# Exploring an antibody interface with an HTH OST-type domain protein

The target is an HTH OST-type domain-containing protein from Actinomycetes, and the sequence here may be a single domain of it. The site spans helices bearing aromatic side chains, strands with polar, charged and hydrophobic residues, and a short serine-glycine loop.

Target sequence: MTVEIEGVTEPAMFRDLAKALDALWVSLRALPLGSYQYEAYKDFFGPDAAERVAEFLERDGRLDLSFSMSGRSHLVRVHRAKKAAA

The starting binder is an antibody Fv: VH: EVQLLESGGGLVQPGGSLRLSCAASGFTFDDYEMSWVRQAPGKGLEWVSSISGDGSSTYYADSVKGRFTISRDNSKNTLYLQMNSLRAEDTAVYYCARQLFDDGFDSLFMDVWGQGTTVTVSS VL: QAVLTQPASLSASPGASASLTCTLRSGIIVGLHMIYWYQQKPGSPPQYLLRYFSDSYKQQGSGVPSRFSGSKDASANAGILLISGLQSEDEADYYCMIEYSSSDVFGGGTKLTVL

This is the structural model for those sequences.
């Protein structure tokens, strides 16, 4: 499954959903999140995360992950990339 | 007792301007982020704008960017909302609210609200 | 599609319980959000009631009776405000809120009638 991750930074393309989620978690865990929010995302990216997210993407086309940092909410969106001819 | 008192609402024609004020008392004003939230007649709540305690950061809903300016004068314990290029859809009761920080979630939420001031934009 | 959806109205008898739902849009996961609840009585501003993330991280607003409580229904993708032992003064509009996409986003509100 090819997916694109977009947010406040440049969009990134991944051919493997599990690798996309691992990269996203590496980025999120580096942020100064509050402890309860950190633990929630750690659990979300835990075992079977790729299966859960794949269900969301097949059903809804998108997954919106919104998190608070320094009193501000930020949006990261994971969605299926359109299949390019190239 | 924490109190917030809005003023400056009124009737204005489309394209006009108004400046809302919110007088704060009963707390250390510059320690708190402040927000404006509006409620159109018979409708729900809509966040409009927020400003950091020291005034260095401001935030706006997309619906008001470029038209509204939030500011504060910490020496007077007063929050302001300058509203320009007013439209009919800006008609609402405008509330000021104090934001409280939740360090366990690194987030803000509105814990104390004023009584509101009414803005009517009509020809 | 609205970010938060609340039923427009709900009725319940005095002494009974009311369960007010706040459903998050498809693609948003309720388990990752702090759900905030506000009460607004006619002619009055909103008042903060409580916030709920989990049973281990939640907070009651100052002076808010313990008969108000929050929870989540993951299968319905919803936050829940439970009001037990309903009293006539609980008749009000109830709003949920989440932080989302650099904004504070409110639901449309539920008018609770105590008959």
């Amino acid at each position: 499954m090819t997916v694109e991750i977009e947010g406040v930074t440049e969009p990134a393309m991944f051919r493997d959903l599990a690798k996309a989620l691992d990269a996203l978690w590496v980025s999120l865990r580096a942020l100064p999140l509050g402890s309860y929010q950190y633990e929630a995302y750690k659990d979300f990216f835990g075992p079977d995360a790729a299966e859960r997210v794949a269900e969301f993407l097949e059903r809804d086309g998108r997954l919106d992950l919104s998190f608070s940092m320094s009193g501000r909410s930020h949006l990261v969106r994971v969605h299926r990339a359109k299949k390019a001819a190239a | 007792e924490v109190q917030l008192l809005e003023s400056g609402g009124g009737l204005v024609q489309p394209g006009g301007s108004l400046r809302l004020s919110c007088a704060a008392s009963g707390f250390t004003f510059d320690d708190y982020e402040m927000s404006w939230v509006r409620q159109a007649p018979g409708k729900g709540l809509e966040w409009v704008s927020s400003i950091s305690g020291d005034g260095s950061s401001t935030y706006y809903a997309d619906s008001v960017k470029g038209r509204f300016t939030i500011s504060r004068d910490n020496s007077k314990n007063t929050l302001y909302l300058q509203m320009n290029s007013l439209r009919a859809e800006d008609t609402a009761v405008y509330y000021c609210a104090r934001q409280l920080f939740d360090d366990g979630f690194d987030s803000l939420f509105m814990d104390v609200w004023g009584q509101g001031t009414t803005v009517t934009v009509s020809s | 599609q609205a970010v938060l959806t609340q039923p427009a109205s709900l009725s319940a008898s005095p002494g009974a319980s009311a369960s007010l739902t706040c459903t998050l849009r498809s693609g948003i996961i309720v388990g990752l959000h702090m759900i905030y609840w506000y009460q607004q009585k006619p002619g009055s501003p909103p008042q903060y009631l409580l916030r709920y993330f989990s049973d281990s991280y939640k907070q009651q607003g100052s002076g808010v009776p313990s008969r108000f409580s929050g929870s989540k229904d993951a299968s319905a993708n919803a936050g829940i405000l439970l009001i037990s032992g309903l009293q006539s003064e609980d008749e009000a509009d109830y709003y949920c809120m989440i932080e989302y996409s650099s904004s504070d986003v409110f639901g449309g509100g539920t008018k609770l009638t105590v008959l």

All structures and binding outcomes here are computed rather than measured. Binder residues are labelled VH (heavy chain) or VL (light chain), and numbering runs sequentially along each chain. Each trial starts from the best design so far.

## Trial 1: VL serine 56 to glycine and serine 101 to alanine

Problem: Weaker or stronger: the binder with these two substitutions?

Solution: Neither, by prediction, so the starting design stays. VL position 56 only grazes target Tyr36 either way. VL Ala101 keeps the packing against target Leu75 and adds a backbone hydrogen bond to Ser66, while VL Gly27 loses one to target Asp60. Neither serine hydroxyl appears essential.

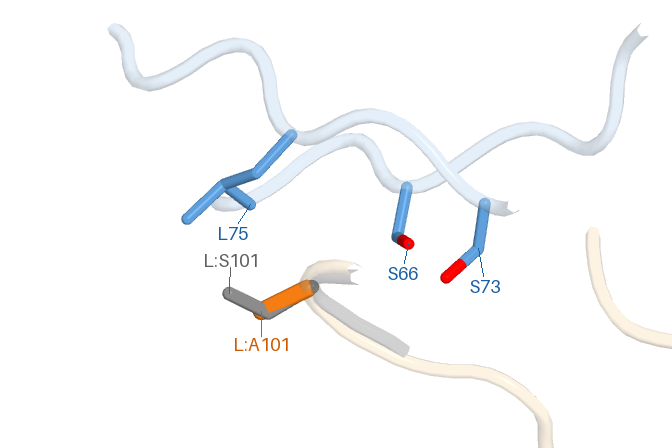
VL serine 101 to alanine near target Ser66, Ser73 and Leu75, with the old side chain gray, the new one orange and target residues blue. Here and below, any dashes link polar atoms that lie close in one sampled model; the description keeps to bonds found in a majority of the models.

## Trial 2: VL tyrosine 100 to phenylalanine

Problem: Does VL tyrosine 100 to phenylalanine do anything to binding at all?

Solution: Yes, it strengthens predicted binding and is carried forward. Removing the hydroxyl costs a hydrogen bond to target Asp64, but the ring still lies against Asp64, Ser66 and Leu75. VL His33 also gains contact with target Ser66. Perhaps the lost bond does not repay the cost of stripping water from the hydroxyl.

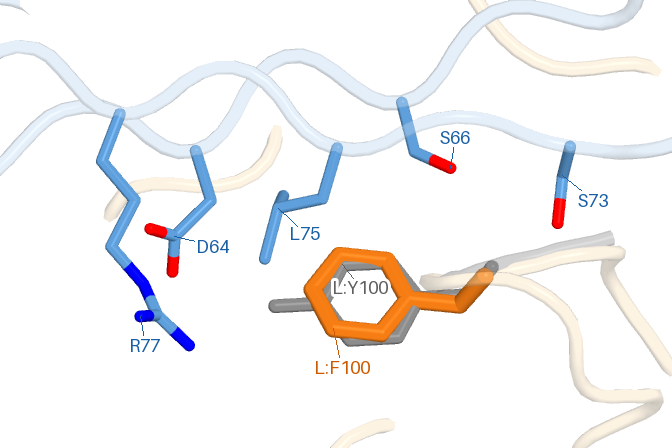
VL tyrosine 100 to phenylalanine near target Asp64, Ser66 and Leu75.

## Trial 3: VL phenylalanine 53 to leucine and serine 102 to glycine

Problem: True or false: this pair would cost the binder some binding.

Solution: False; it gains predicted binding, and both substitutions are kept. VL Leu53 holds on to target Tyr36 but gives up Ala40. VL Gly102 loses a side-chain hydrogen bond to target Ser73 while preserving the backbone ones, and VL Phe100 adds another. Glycine may help the loop settle, though neither substitution is tested alone.

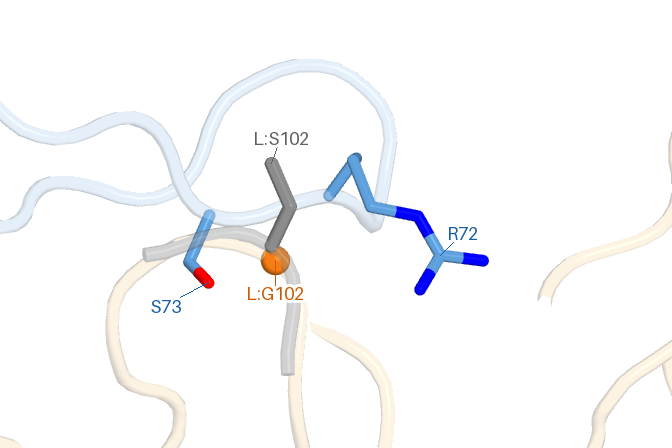
VL serine 102 to glycine near target Arg72 and Ser73.

## Trial 4: VH tyrosine 59 to tryptophan and VL phenylalanine 100 to leucine

Problem: Is binding weaker or stronger with these substitutions?

Solution: Far weaker, by prediction, and both are dropped. Beforehand, VH Tyr59 rests on target Arg72, and VL Phe100 covers target Asp64, Ser66 and Leu75. The variant cannot be placed reliably, so its contacts are unknown. Branched leucine may be a poor replacement for a flat ring.

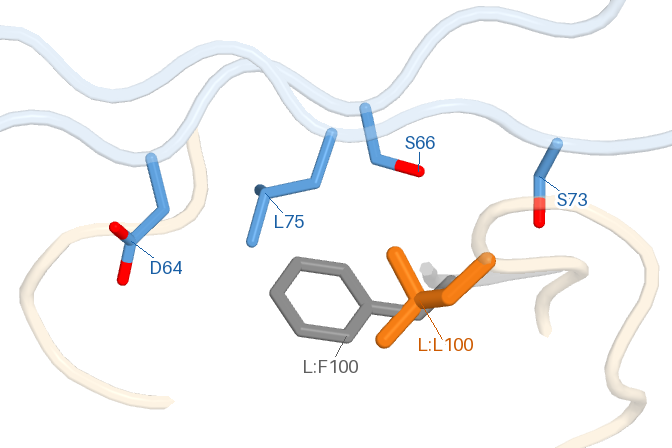
VL phenylalanine 100 to leucine, overlaid on the earlier pose, near target Asp64, Ser66 and Leu75.

## Trial 5: VH glycine 104 to proline and aspartate 106 to glycine

Problem: Does this pair affect binding at all?

Solution: Not really; it is predicted to be neutral and is not kept. VH Pro104 retains backbone contacts with target Ser35 and Tyr36 and adds packing against Tyr36. VH Gly106 keeps the bond to target Gly71 but loses Met69 and Ser70, while VH Phe101 picks up target Ser70. Gains and losses may cancel.

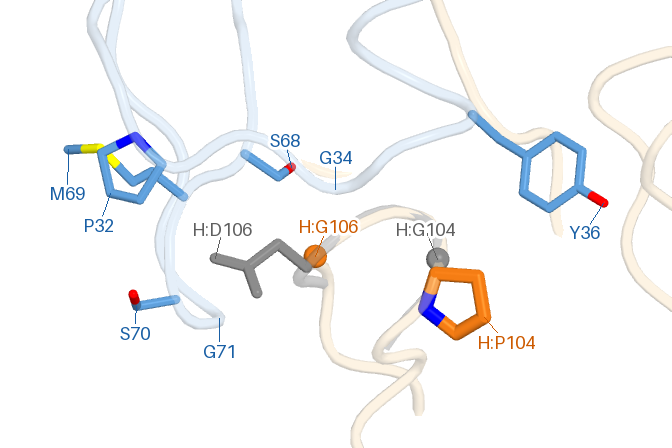
VH glycine 104 to proline and aspartate 106 to glycine near target Tyr36, Met69, Ser70 and Gly71.

## Trial 6: VH leucine 108 to methionine and VL phenylalanine 100 to arginine

Problem: True or false: these substitutions would reduce binding.

Solution: True, much predicted binding is lost, and neither is kept. VH Leu108 originally sits against target Gly71, but the variant has no dependable pose to compare. Arginine puts a flexible, charged chain where a ring meets target Leu75, a plausible mismatch, although methionine may contribute.

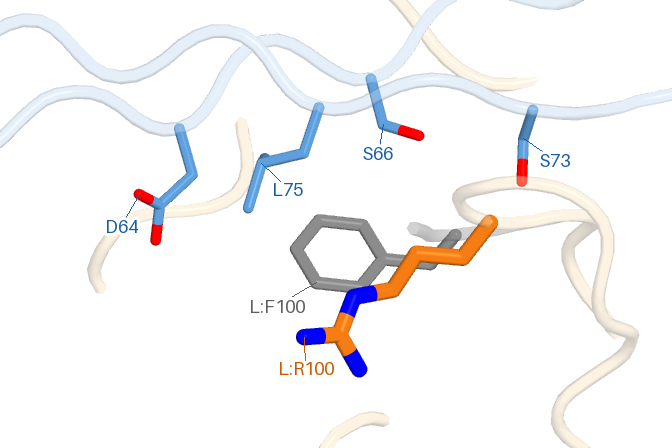
VL phenylalanine 100 to arginine, overlaid on the earlier pose, near target Asp64, Ser66 and Leu75.

## Trial 7: VH tyrosine 59 to tryptophan

Problem: Weaker or stronger: the binder with VH tyrosine 59 to tryptophan alone?

Solution: Neither, in the model, so tyrosine stays. Both rings pack against target Arg72, and aromatic faces generally suit arginine's flat, positive tip. This points to VL Leu100 as the likelier problem in trial 4.

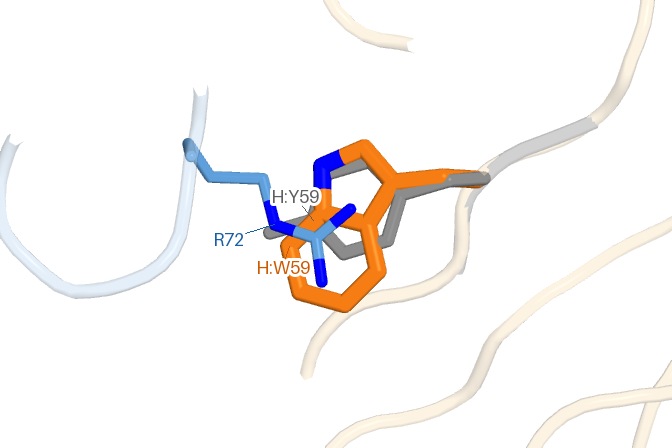
VH tyrosine 59 to tryptophan beside target Arg72.

## Trial 8: VL leucine 53 to isoleucine and tyrosine 57 to leucine

Problem: Do these substitutions do anything to binding?

Solution: Yes, they greatly weaken predicted binding and are discarded. Both earlier residues lean on target Tyr36. VL Leu57 still does, but VL Ile53 leaves it and merely brushes target Ala40. Altered branching and a lost ring may leave this helix poorly covered.

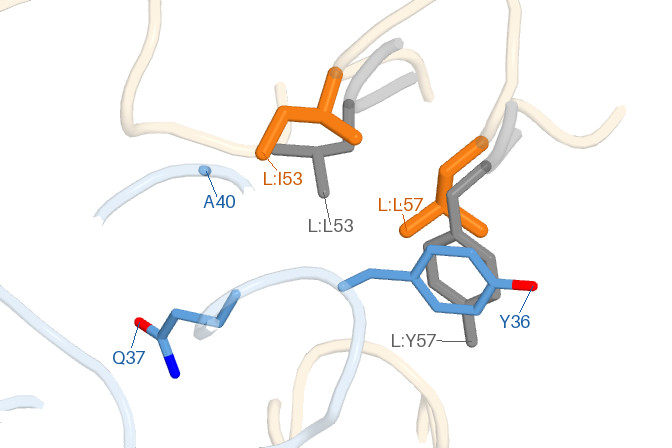
VL leucine 53 to isoleucine and tyrosine 57 to leucine near target Tyr36, Gln37 and Ala40.

## Trial 9: VL glutamate 99 to leucine and glycine 102 to serine

Problem: True or false: this pair would cost some binding.

Solution: True, predicted binding falls sharply, and the pair is dropped. VL Leu99 cannot reproduce glutamate's hydrogen bond to target Ser68. VL Ser102 regains its side-chain bond to target Ser73 but loses the backbone-to-backbone one, and VL Phe100 loses its bond there too. The disrupted polar network probably explains the decline.

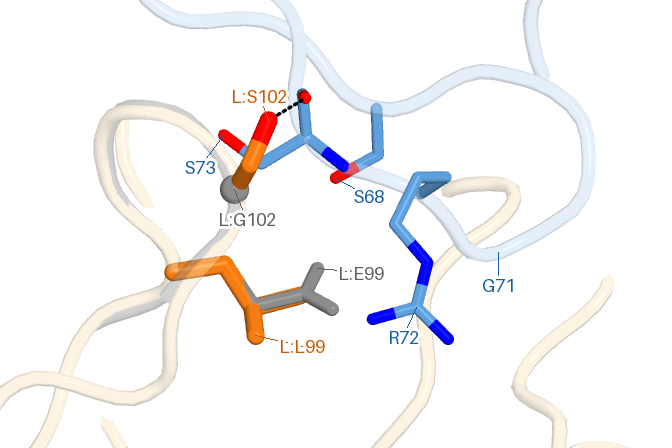
VL glutamate 99 to leucine and glycine 102 to serine near target Ser68 and Ser73.

## Trial 10: VH leucine 108 to lysine and VL leucine 32 to alanine

Problem: Weaker or stronger: the binder with both leucines replaced?

Solution: Much weaker, by prediction, so both leucines stay. VL Leu32 nestles among target Ala40, Tyr41 and Phe44, a patch alanine is probably too short to fill. Lysine would also bring a charge near target Gly71. With no trustworthy pose for the variant, both explanations remain tentative.

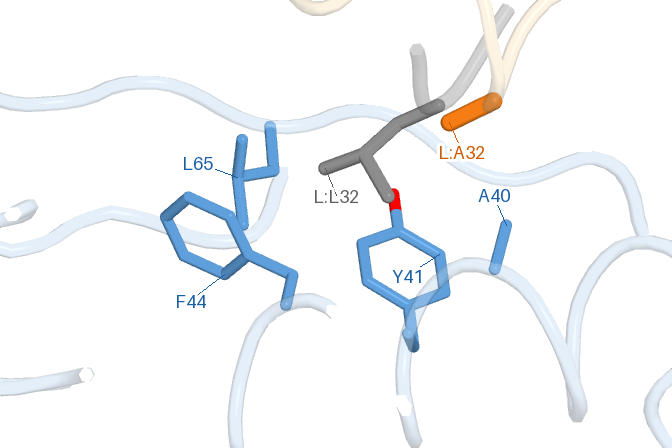
VL leucine 32 to alanine near target Ala40, Tyr41 and Phe44.

## Trial 11: VL phenylalanine 100 to glutamine and glycine 102 to serine

Problem: Does this combination change binding at all?

Solution: Yes, it weakens predicted binding severely and is set aside. No reliable complex emerges. Polar glutamine may fail to replace the ring's packing on target Asp64, Ser66 and Leu75, while serine may restrict the backbone beside Ser73.

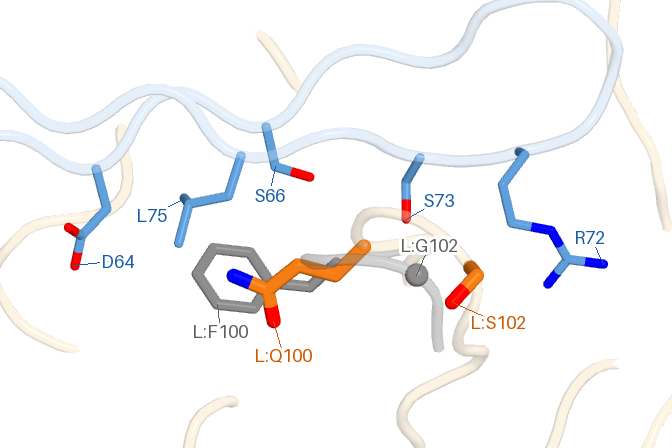
VL phenylalanine 100 to glutamine and glycine 102 to serine, overlaid on the earlier pose, near target Asp64, Ser73 and Leu75.

## Trial 12: VH tyrosine 59 to valine and VL serine 101 to proline

Problem: True or false: the binder would lose binding with this pair.

Solution: True, the predicted loss is large, and neither is kept. VH Val59 no longer reaches target Arg72. VL Pro101 touches target Ser73 and His74 but forfeits serine's Leu75 packing and backbone bonds to Ser66 and Ser73. VL Gly102 loses its bonds too. Proline, rigid and lacking an amide hydrogen, may distort the loop.

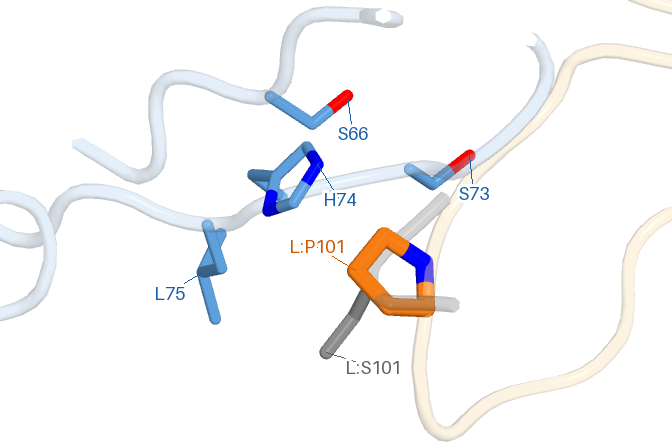
VL serine 101 to proline near target Ser66, Ser73, His74 and Leu75.

## Trial 13: VH aspartate 106 to glycine and serine 107 to glycine

Problem: Weaker or stronger: the binder with these two glycines?

Solution: Stronger, by prediction, and both are carried forward. VH Gly106 gives up target Met69 and Ser70 but keeps its backbone bond to Gly71, while VH position 107 still only skims the surface. VH Phe101 and Phe105 gain packing on target Ser70 and Ser68, respectively. Flexibility may let those rings settle closer. VH Gly106 also appears in neutral trial 5, so context seems to matter.

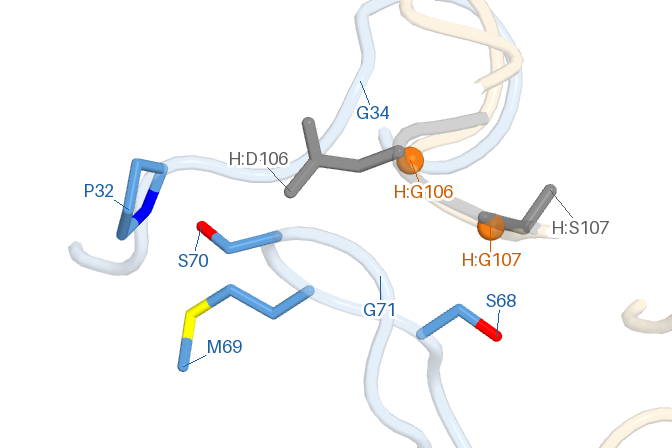
VH aspartate 106 to glycine and serine 107 to glycine near target Ser68, Met69, Ser70 and Gly71.

## Trial 14: VH glycine 106 to leucine

Problem: Does VH glycine 106 to leucine do anything to binding?

Solution: Yes, it greatly weakens predicted binding, so glycine stays. Leucine adds contacts with target Leu33 and Gly34 and keeps the Gly71 bond, yet VH Phe101 loses target Ser70. Bulk here may disturb neighbouring packing, though the contacts do not fully explain so large a loss.

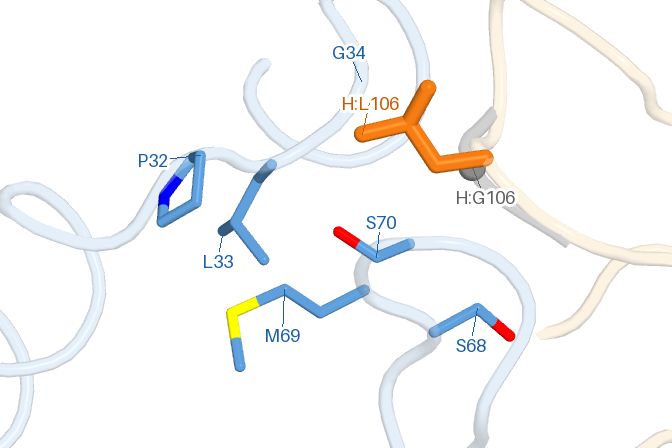
VH glycine 106 to leucine near target Leu33, Gly34 and Ser70.

## Trial 15: VH glutamate 33 to methionine

Problem: True or false: VH glutamate 33 to methionine would cost some binding.

Solution: True, predicted binding drops, and glutamate stays. Uncharged methionine cannot form the salt bridge to target Arg72. VH Phe101 and Gly106 also lose their hold on the target's Ser70–Gly71 loop, although VH Phe105 gains a backbone bond to target Gly34. The charge pair may help position this whole region.

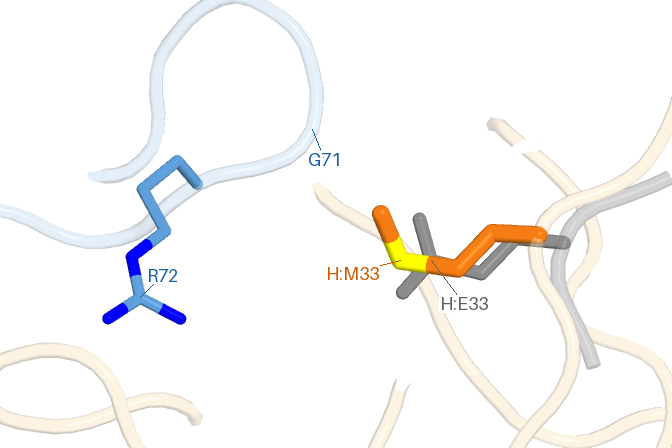
VH glutamate 33 to methionine near target Gly71 and Arg72.

## Trial 16: VH glycine 106 to isoleucine and VL leucine 32 to isoleucine

Problem: Is the binder weaker or stronger with these two isoleucines?

Solution: Far weaker, in the model, and neither is kept. Its placement is too uncertain to read contacts. Bulk beside target Gly71 is a plausible cause, given trial 14, but changed branching against target Ala40, Tyr41 and Phe44 could also matter.

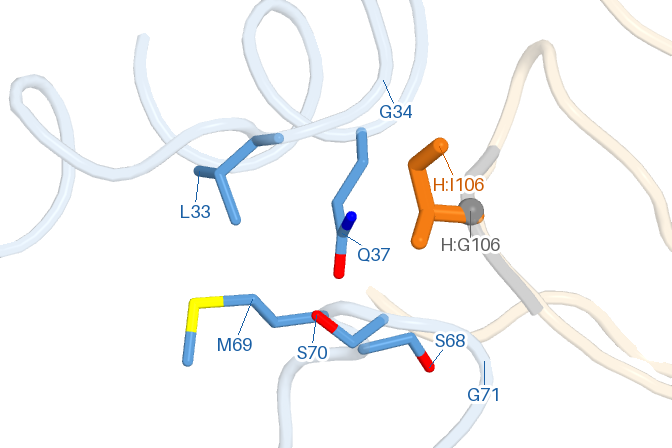
VH glycine 106 to isoleucine near target Leu33, Gly34, Ser70 and Gly71.

## Trial 17: VH glycine 104 to valine and VL leucine 32 to phenylalanine

Problem: Does this pair make any difference to binding?

Solution: Yes, predicted binding is much weaker, and the pair is dropped. The model finds no convincing arrangement. Valine may strain the backbone that bonds to target Ser35 and Tyr36, or phenylalanine may crowd target Tyr41 and Phe44.

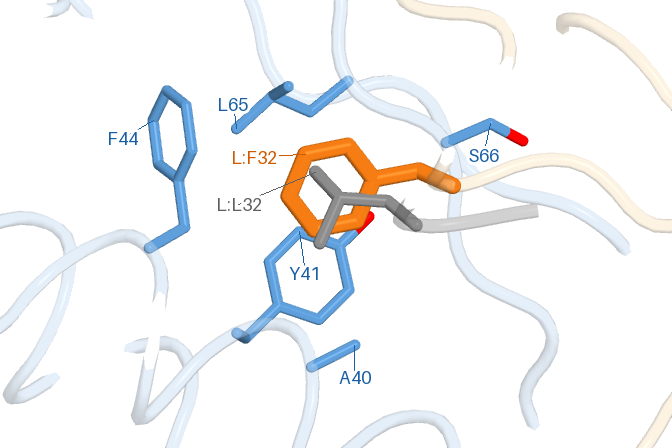
VL leucine 32 to phenylalanine near target Ala40, Tyr41 and Phe44.

## The resulting design

The overall best design comes from trial 13. It carries VL tyrosine 100 to phenylalanine, phenylalanine 53 to leucine and serine 102 to glycine, plus VH aspartate 106 to glycine and serine 107 to glycine. Its predicted binding is far better than the starting design's, and its interface is modelled with confidence.

Final sequences: VH: EVQLLESGGGLVQPGGSLRLSCAASGFTFDDYEMSWVRQAPGKGLEWVSSISGDGSSTYYADSVKGRFTISRDNSKNTLYLQMNSLRAEDTAVYYCARQLFDDGFGGLFMDVWGQGTTVTVSS VL: QAVLTQPASLSASPGASASLTCTLRSGIIVGLHMIYWYQQKPGSPPQYLLRYLSDSYKQQGSGVPSRFSGSKDASANAGILLISGLQSEDEADYYCMIEFSGSDVFGGGTKLTVL

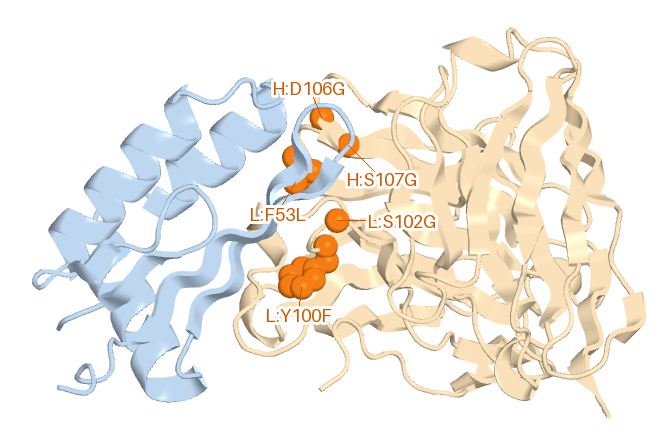
The final complex, with the target pale blue, the binder pale orange and side chains that differ from the start as orange spheres.

## What this target wants from a binder

Along the target's strands, the predictions favor an aromatic ring at VL position 100, preferably phenylalanine, and a hydrogen-bonding partner for target Ser68, supplied by VL Glu99. VL positions 101 and 102 seem to need a backbone free to bond with target Ser73. Target Arg72 is best served by the negative charge of VH Glu33 and a ring, tyrosine or tryptophan, at VH position 59.

On the helices, the favored design keeps VL Leu32 against target Ala40, Tyr41 and Phe44, and VL Leu53 and Tyr57 against target Tyr36. VL Ile29 adds hydrophobic contact but is never varied. Near the target's Ser70–Gly71 loop, the predictions favor paired glycines at VH positions 106 and 107, with VH Phe101, Phe105 and Leu108 supplying the packing.

The clearest things to avoid, by prediction, are hydrophobic bulk at VH position 106 and loss of the salt bridge to target Arg72. Removing the ring at VL position 100, placing proline at VL position 101 and replacing VL Leu32 or VH Leu108 also look unfavorable, although that evidence comes only from paired substitutions.